User: The target is the cell division protein BolA from Psittacicella.

Target sequence: MEDLISRIGEELKKLDLIDFKVFLESNHVTIVAVSELFTDMSLLKKQQYIMRATKPFLASGEIHAVHIKAFTPEQWKVEKFQYQ

Starting minibinder: SDEDGLPEIRKDWELPEDEDEVEVNVDIIVYFPGGKTKVLKYKKKTRKQIEKIAKKLARKYAKKYGKVKKVDIILYRDQDNKNQFAMNIFFYN

Computed backbone of the complex, before any changes:
């Protein structure tokens, strides 16, 4: 049986991301996502893009809320140290 | 809490400055049961106005869908634009 974090990761792999991390606390998920695409995206567009991967799990009720941390690769050079 | 007959509302959010003169913009995505979404955009809102908007939307859509037990509201500032916030409102049973 594949756990919830791994299943969310499989959906995120379908997106154009250089890297991602998934953290689960109860039924709240935090997604860290890194992509060159985010350079030209508003905060709203970044969220809509990443949320594509979470919709099945929100719809099934397996997760209740998603916290999104979207970084360009340039931003990630600094921020990665907070997300071991 | 269901003091007003509303579902439990959880807030995990980075609030704007609590001063009457500080105004920010907020883009809101509402995630309905069943996977539909709605985007709402508000400009030049104080912290108190944003909190009222969030509560009003939570009450409105919780009543519309009838079986909502919890509402999660996440609010955070755009790291690249300090005058811009994002709000996500999730409804679930």
């Amino acid at each position: 049986m594949e756990d919830l974090i791994s299943r969310i990761g499989e959906e995120l792999k379908k997106l154009d991301l250089i890297d991602f991390k998934v953290f689960l606390e109860s039924n709240h998920v935090t997604i860290v996502a890194v992509s060159e695409l985010f350079t030209d995206m508003s905060l709203l567009k970044k969220q809509q893009y990443i949320m594509r991967a979470t919709k099945p799990f929100l719809a099934s009720g397996e997760i209740h809320a998603v916290h999104i941390k979207a970084f360009t690769p340039e931003q990630w050079k600094v921020e990665k140290f907070q997300y071991q | 809490s269901d003091e007003d007959g509303l579902p439990e509302i959880r807030k995990d959010w980075e609030l704007p400055e609590d001063e009457d003169e500080v105004e920010v913009n907020v883009d809101i995505i509402v995630y309905f049961p069943g996977g539909k979404t709605k985007v709402l955009k508000y400009k030049k809102k104080t912290r108190k106005q944003i909190e009222k908007i969030a509560k009003k939307l939570a009450r409105k859509y919780a009543k519309k869908y009838g079986k909502v037990k919890k509402v999660d509201i996440i609010l955070y500032r755009d790291q690249d634009n300090k005058n811009q916030f994002a709000m996500n409102i999730f409804f679930y049973n």

Expert: All structures and binding effects here come from computation, not from measurement.

User: The first trial is Y76L. Y76, on the binder's fourth strand, rests against Q47 in a target helix. What does leucine do there?

Expert: The variant is predicted to bind far more weakly, so the starting design remains the parent. No reliable bound arrangement emerges, leaving no new contacts to read. A purely nonpolar side chain may be a poor neighbor for the target's polar Q47.

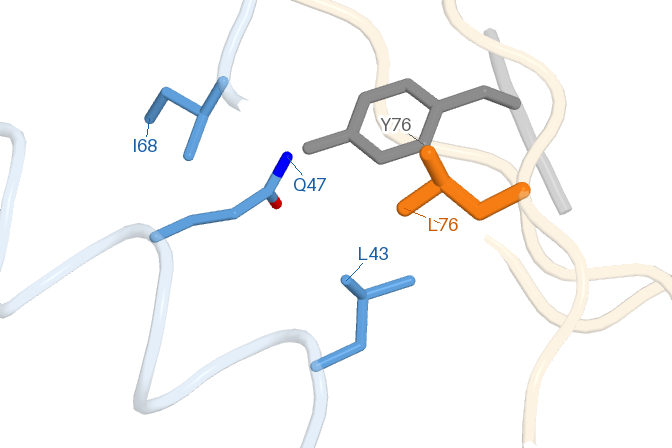
Y76L is overlaid on the parent's pose near target L43, Q47 and I68, with the old side chain gray, the new one orange and target residues blue. These views use one predicted model apiece and draw its polar contacts as dashes; the description keeps to bonds found in a majority of the models.

User: N88, on the binder's fifth strand, only grazes target Q47. What about N88Y?

Expert: Predicted affinity decreases sharply, and the substitution is dropped. Y88 hydrogen-bonds to target Q47 and lies against Q47 and M51, while binder Y31 reaches target L58. However, binder V39 loses target L44, and binder Y76 loses Q47. The large ring probably makes its contacts by displacing its neighbors.

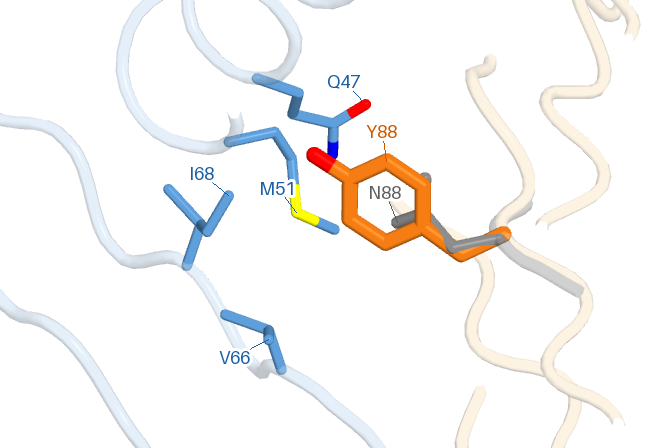
N88Y is shown with target Q47, M51, V66 and I68.

User: On the same strand, F90 nestles among target M51, L58, A65 and V66. How does F90L fare?

Expert: It is predicted to impair binding, so F90 stays. L90 keeps only L58 of those partners. Binder I74 picks up target A65, and binder D12 no longer leans on target H67. Leucine is hydrophobic but seems too small to span this nonpolar patch between helix and strand.

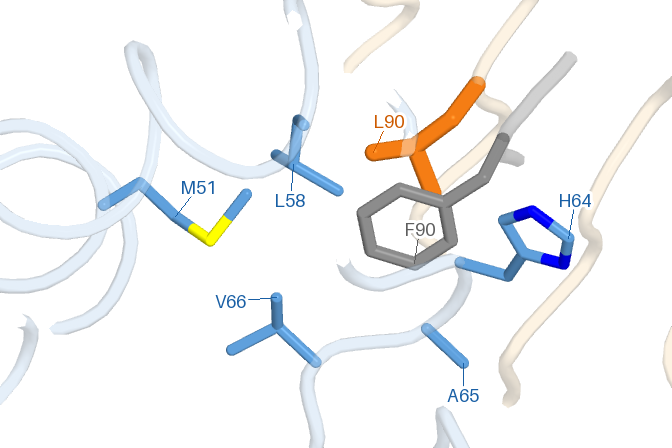
F90L is shown with target M51, L58, H64, A65 and V66.

User: What if Y76V replaces the binder tyrosine lying against target Q47?

Expert: This variant is predicted to bind much more weakly and is set aside. As with leucine, the modelled complex is too uncertain to interpret. Valine suits strands, but it has no polar group to offer Q47, which may be the shared problem.

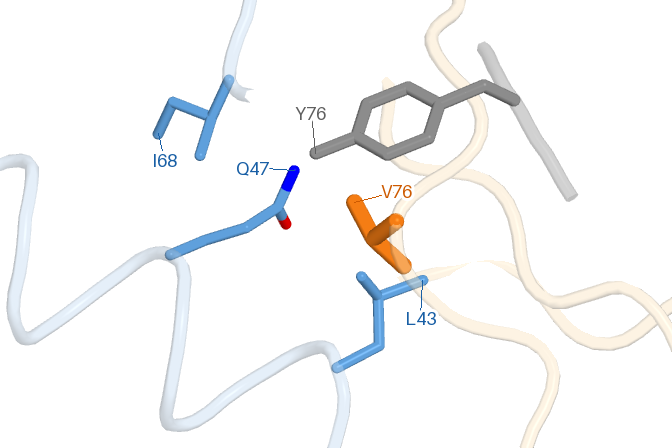
Y76V is overlaid on the parent's pose near target L43, Q47 and I68.

User: Would F90M change the binder's hold on target M51, L58, A65 and V66?

Expert: Predicted affinity decreases, and the parent stands. M90 merely brushes V66. Together with the leucine result, this suggests that the patch prefers a broad, rigid ring to an aliphatic chain, even a long and flexible one.

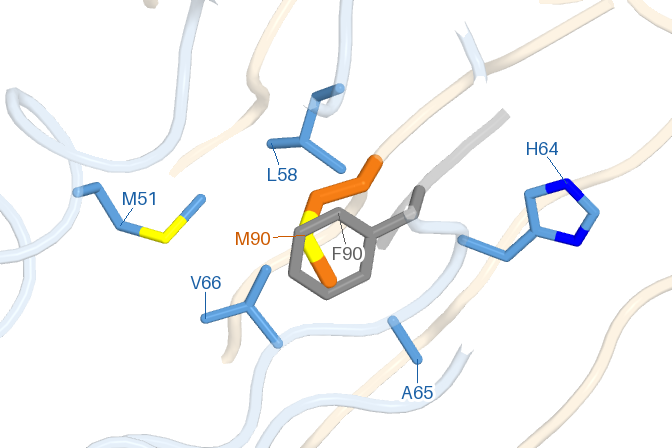
F90M is shown with target M51, L58, H64, A65 and V66.

User: G35, on the binder's third strand, makes only glancing contact with target K55. What does G35W do?

Expert: Predicted binding is essentially unchanged, so it is not adopted. The tryptophan lies along the target helix against M51, K55 and L58. These added contacts bring no evident benefit, perhaps because giving up glycine's backbone freedom offsets them.

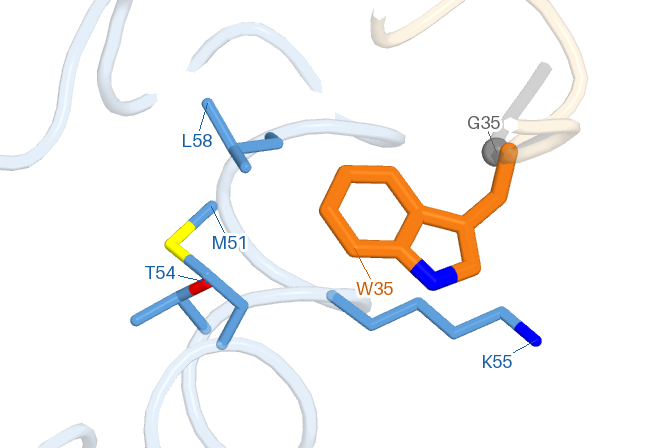
G35W is shown with target M51, T54, K55 and L58.

User: R77, on the binder's fourth strand, hardly reaches target L43. What happens with R77Q?

Expert: It is predicted to improve binding, and this variant becomes the parent. Q77 is just as marginal against L43, and binder D80 loses both its salt bridge to target K46 and its hydrogen bond to target Q75. The contacts do not explain the gain, though removing a positive charge might help near a lysine-bearing target helix.

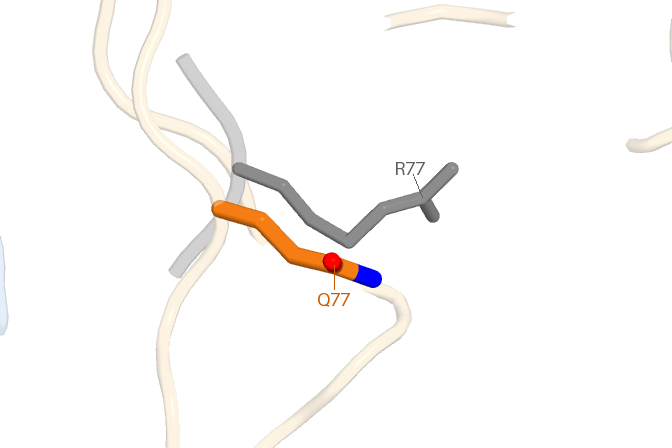
R77Q is shown with no target residue close enough to draw.

User: Binder V39, on the third strand, touches L44 in the target helix. How does V39L compare?

Expert: Predicted affinity stays about level, and V39 is retained. L39 still meets L44, while binder D12 loses its hydrogen bond to target H67. Either aliphatic side chain appears adequate beside this leucine.

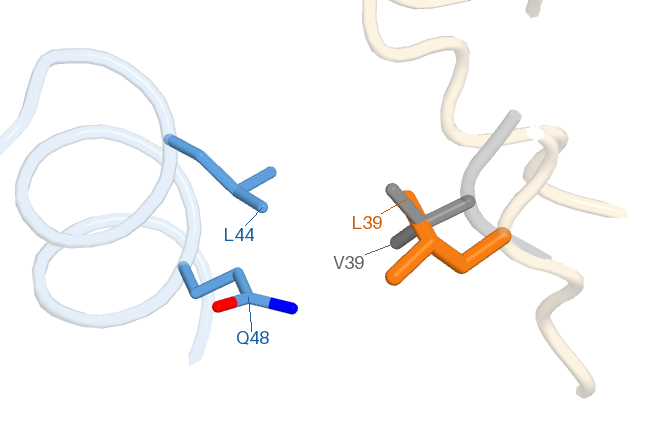
V39L is shown with target L44 and Q48.

User: And Y31M, on the binder's second strand, where the tyrosine sits against target M51?

Expert: The variant is predicted to bind about as tightly as the parent and is not carried forward. M31 preserves the contact with M51, which suggests that this position supplies nonpolar surface without needing a ring or hydroxyl.

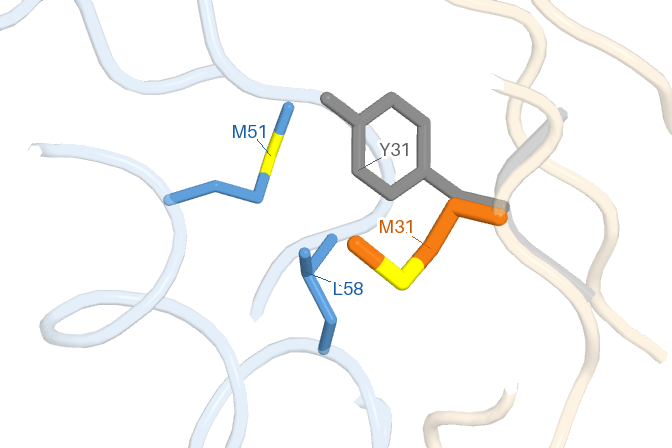
Y31M is shown with target M51 and L58.

User: The parent's Q77 only skims target L43. What is the effect of Q77G?

Expert: Predicted affinity decreases, so glutamine stays. G77 also skims L43, while binder Y76 gains contact with target H67 and binder D80 regains its hydrogen bond to target Q75. These contacts don't account for the loss. Glycine may loosen the strand that presents binder I74 and Y76 to the target.

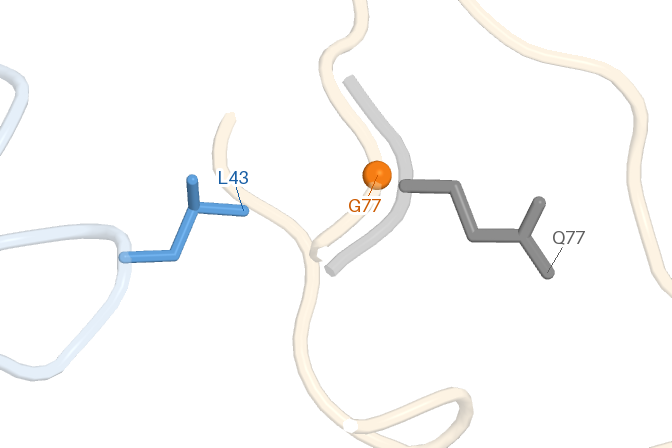
Q77G is shown with target L43.

User: A86, on the binder's fifth strand, contacts target L43. What does A86V bring?

Expert: The variant is predicted to bind more tightly and becomes the parent, now carrying R77Q and A86V. V86 reaches both L43 and L44. Meanwhile binder D12 loses its hydrogen bond to target H67, and binder Y76 gives up a hydrogen bond to the target's V66 backbone and its contact with I68. Valine's branched side chain probably fills the space beside the two leucines better, and it also favors strands.

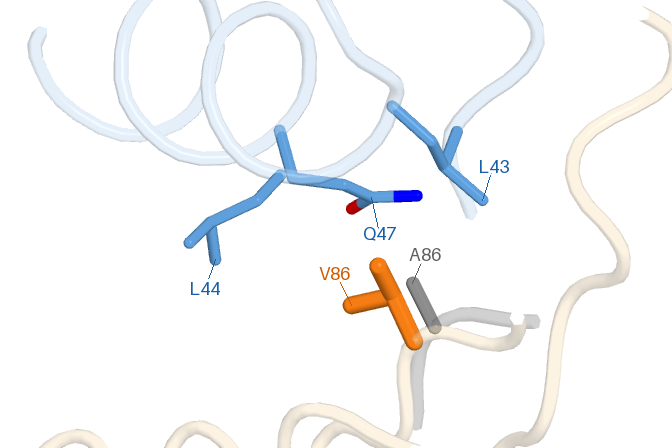
A86V is shown with target L43, L44 and Q47.

User: D80, in a binder loop, now only brushes target K46. What about D80N?

Expert: Predicted binding hardly changes, and the parent is kept. N80 makes no lasting contact with the target. Since removing the charge has so little effect, attraction to K46 probably contributes little in this parent.

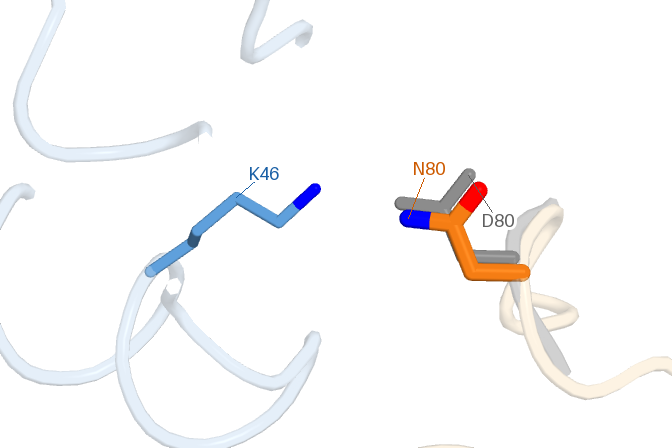
D80N is shown with target K46.

User: E8, on the binder's first strand, has no persistent partner on the target. How does E8Y do?

Expert: It is predicted to leave binding much as it was, so E8 remains. The tyrosine finds no regular partner either, and the position seems to lie outside the interface.

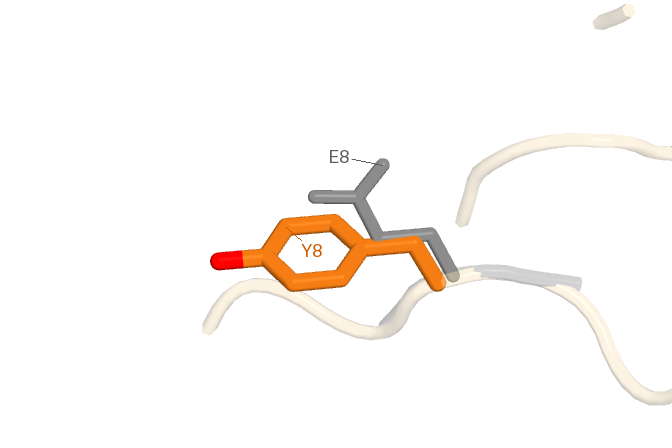
E8Y is shown with no target residue near enough to draw.

User: In the current parent, Y76 rests on target Q47 and hydrogen-bonds to the backbone of target I68. What does Y76E do?

Expert: Predicted affinity is roughly the same, and the substitution is not kept. E76 trades those contacts for a salt bridge with target K69. Binder D12 regains its hydrogen bond to target H67, and binder V86 and F90 add contacts with target Q47 and H64, respectively. A polar side chain can apparently stand in for the ring. Leucine and valine were tried in an earlier parent, however, so the background may also matter.

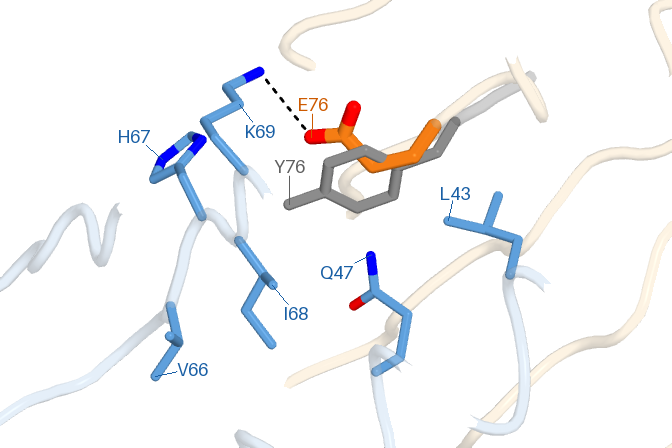
Y76E is shown with target L43, Q47, V66, H67, I68 and K69.

User: What about Q77W, where the binder's glutamine makes only faint contact with target L43?

Expert: Tryptophan is predicted to impair binding and is discarded. Despite its size, it gets no better purchase on L43. Glutamine is thus favored over arginine, glycine and tryptophan, for reasons the contacts don't reveal. The effect may run through the binder's own structure.

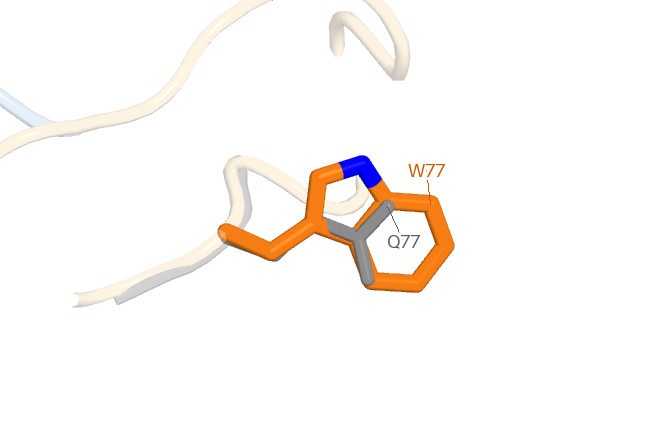
Q77W is shown with no target residue within drawing range.

User: R10, on the binder's first strand, just grazes H28 on a target strand in this parent. How does R10M fare?

Expert: The variant is predicted to bind about as well, and R10 stays. M10 has no consistent target contact. Arginine hydrogen-bonds to H28 in the starting design, but by this stage it seems to add little.

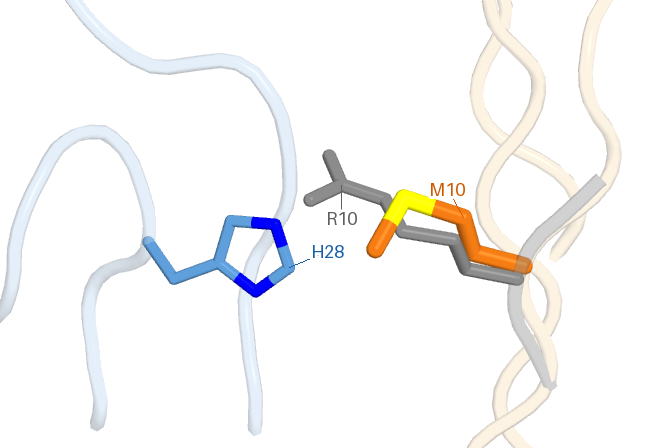
R10M is shown with target H28.

User: Binder D72, on the fourth strand, hydrogen-bonds to target H28 and touches A65. What happens with D72E?

Expert: There is no appreciable change in predicted affinity, so the parent is retained. E72 lies against both H28 and A65 without the hydrogen bond. That particular bond looks dispensable when an acidic side chain stays in contact with the histidine.

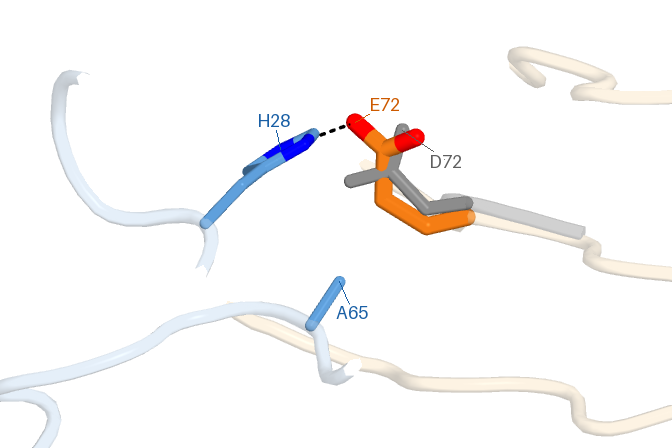
D72E is shown with target H28 and A65.

User: How does Y76S compare with the binder tyrosine, which contacts target Q47 and the I68 backbone?

Expert: Serine is predicted to have little effect on binding and is not adopted. S76 hydrogen-bonds to Q47, while binder V86 gains target Q47 and binder F90 gains target H64. Tyrosine, glutamate and serine differ greatly in size but can all form hydrogen bonds, so polarity may matter more than bulk here.

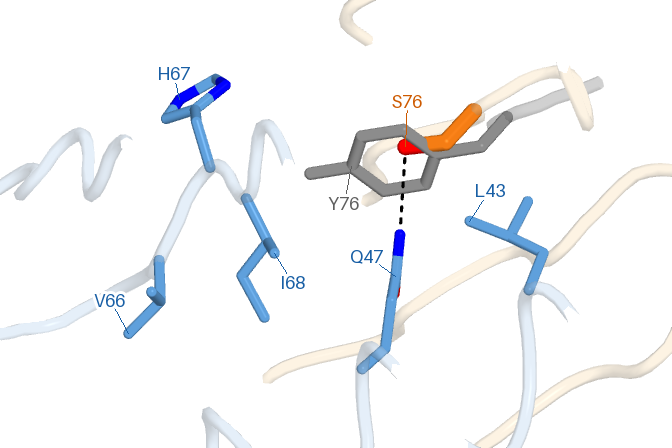
Y76S is shown with target L43, Q47, V66, H67 and I68.

User: And D72L, replacing the binder aspartate that bonds to target H28 and touches A65?

Expert: The variant is predicted to bind more weakly, so D72 stays. L72 keeps A65 but loses H28, and a new hydrogen bond from binder Q79 to target Q75 does not make up the difference. Since glutamate is tolerated, the histidine probably favors a polar or acidic neighbor.

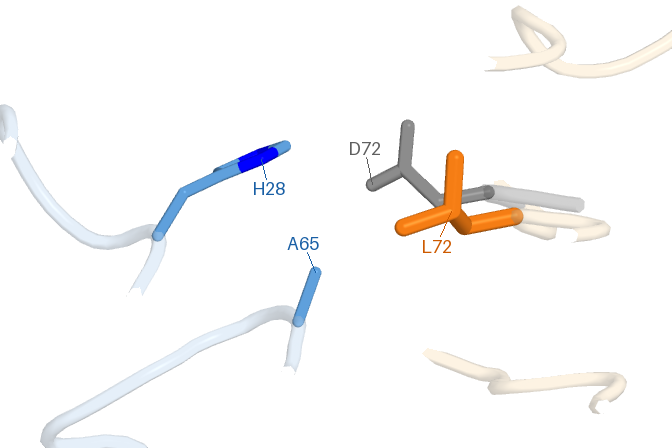
D72L is shown with target H28 and A65.

User: Which design comes out best, and what does this target want from a binder?

Expert: The best design carries R77Q and A86V. It has a confidently modelled interface and is predicted to bind far more tightly than the starting design.

Final sequence: SDEDGLPEIRKDWELPEDEDEVEVNVDIIVYFPGGKTKVLKYKKKTRKQIEKIAKKLARKYAKKYGKVKKVDIILYQDQDNKNQFVMNIFFYN

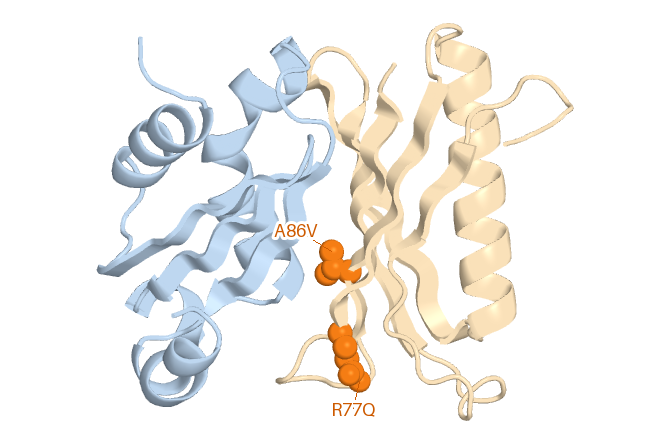
The final complex has the target in pale blue and the binder in pale orange, with side chains that differ from the start as orange spheres.

The predictions favor a binder sheet that covers two nonpolar patches. Binder F90 spans target M51, L58, A65 and V66, where its ring is preferred to leucine or methionine, and binder position 31 can meet M51 with tyrosine or methionine. At target L43 and L44, valine is preferred to alanine at binder position 86. Binder D27, I29 and D78 also contact this patch, while binder I74 and Y92 rest on target H67 and H64, though none of these five was varied.

Around the patches, the predictions favor polar side chains on the binder: aspartate or glutamate at 72 beside target H28, a hydrogen-bonding residue at 76, and asparagine at 88, which bonds to target Q47 in the final design. Glutamine is preferred at 77 despite making little contact.

The choices to avoid are leucine at 72, tyrosine at 88, and arginine, glycine or tryptophan at 77, along with leucine or valine at 76, at least in the starting background. Extra contacts alone, as with tryptophan at 35, do not guarantee higher predicted affinity.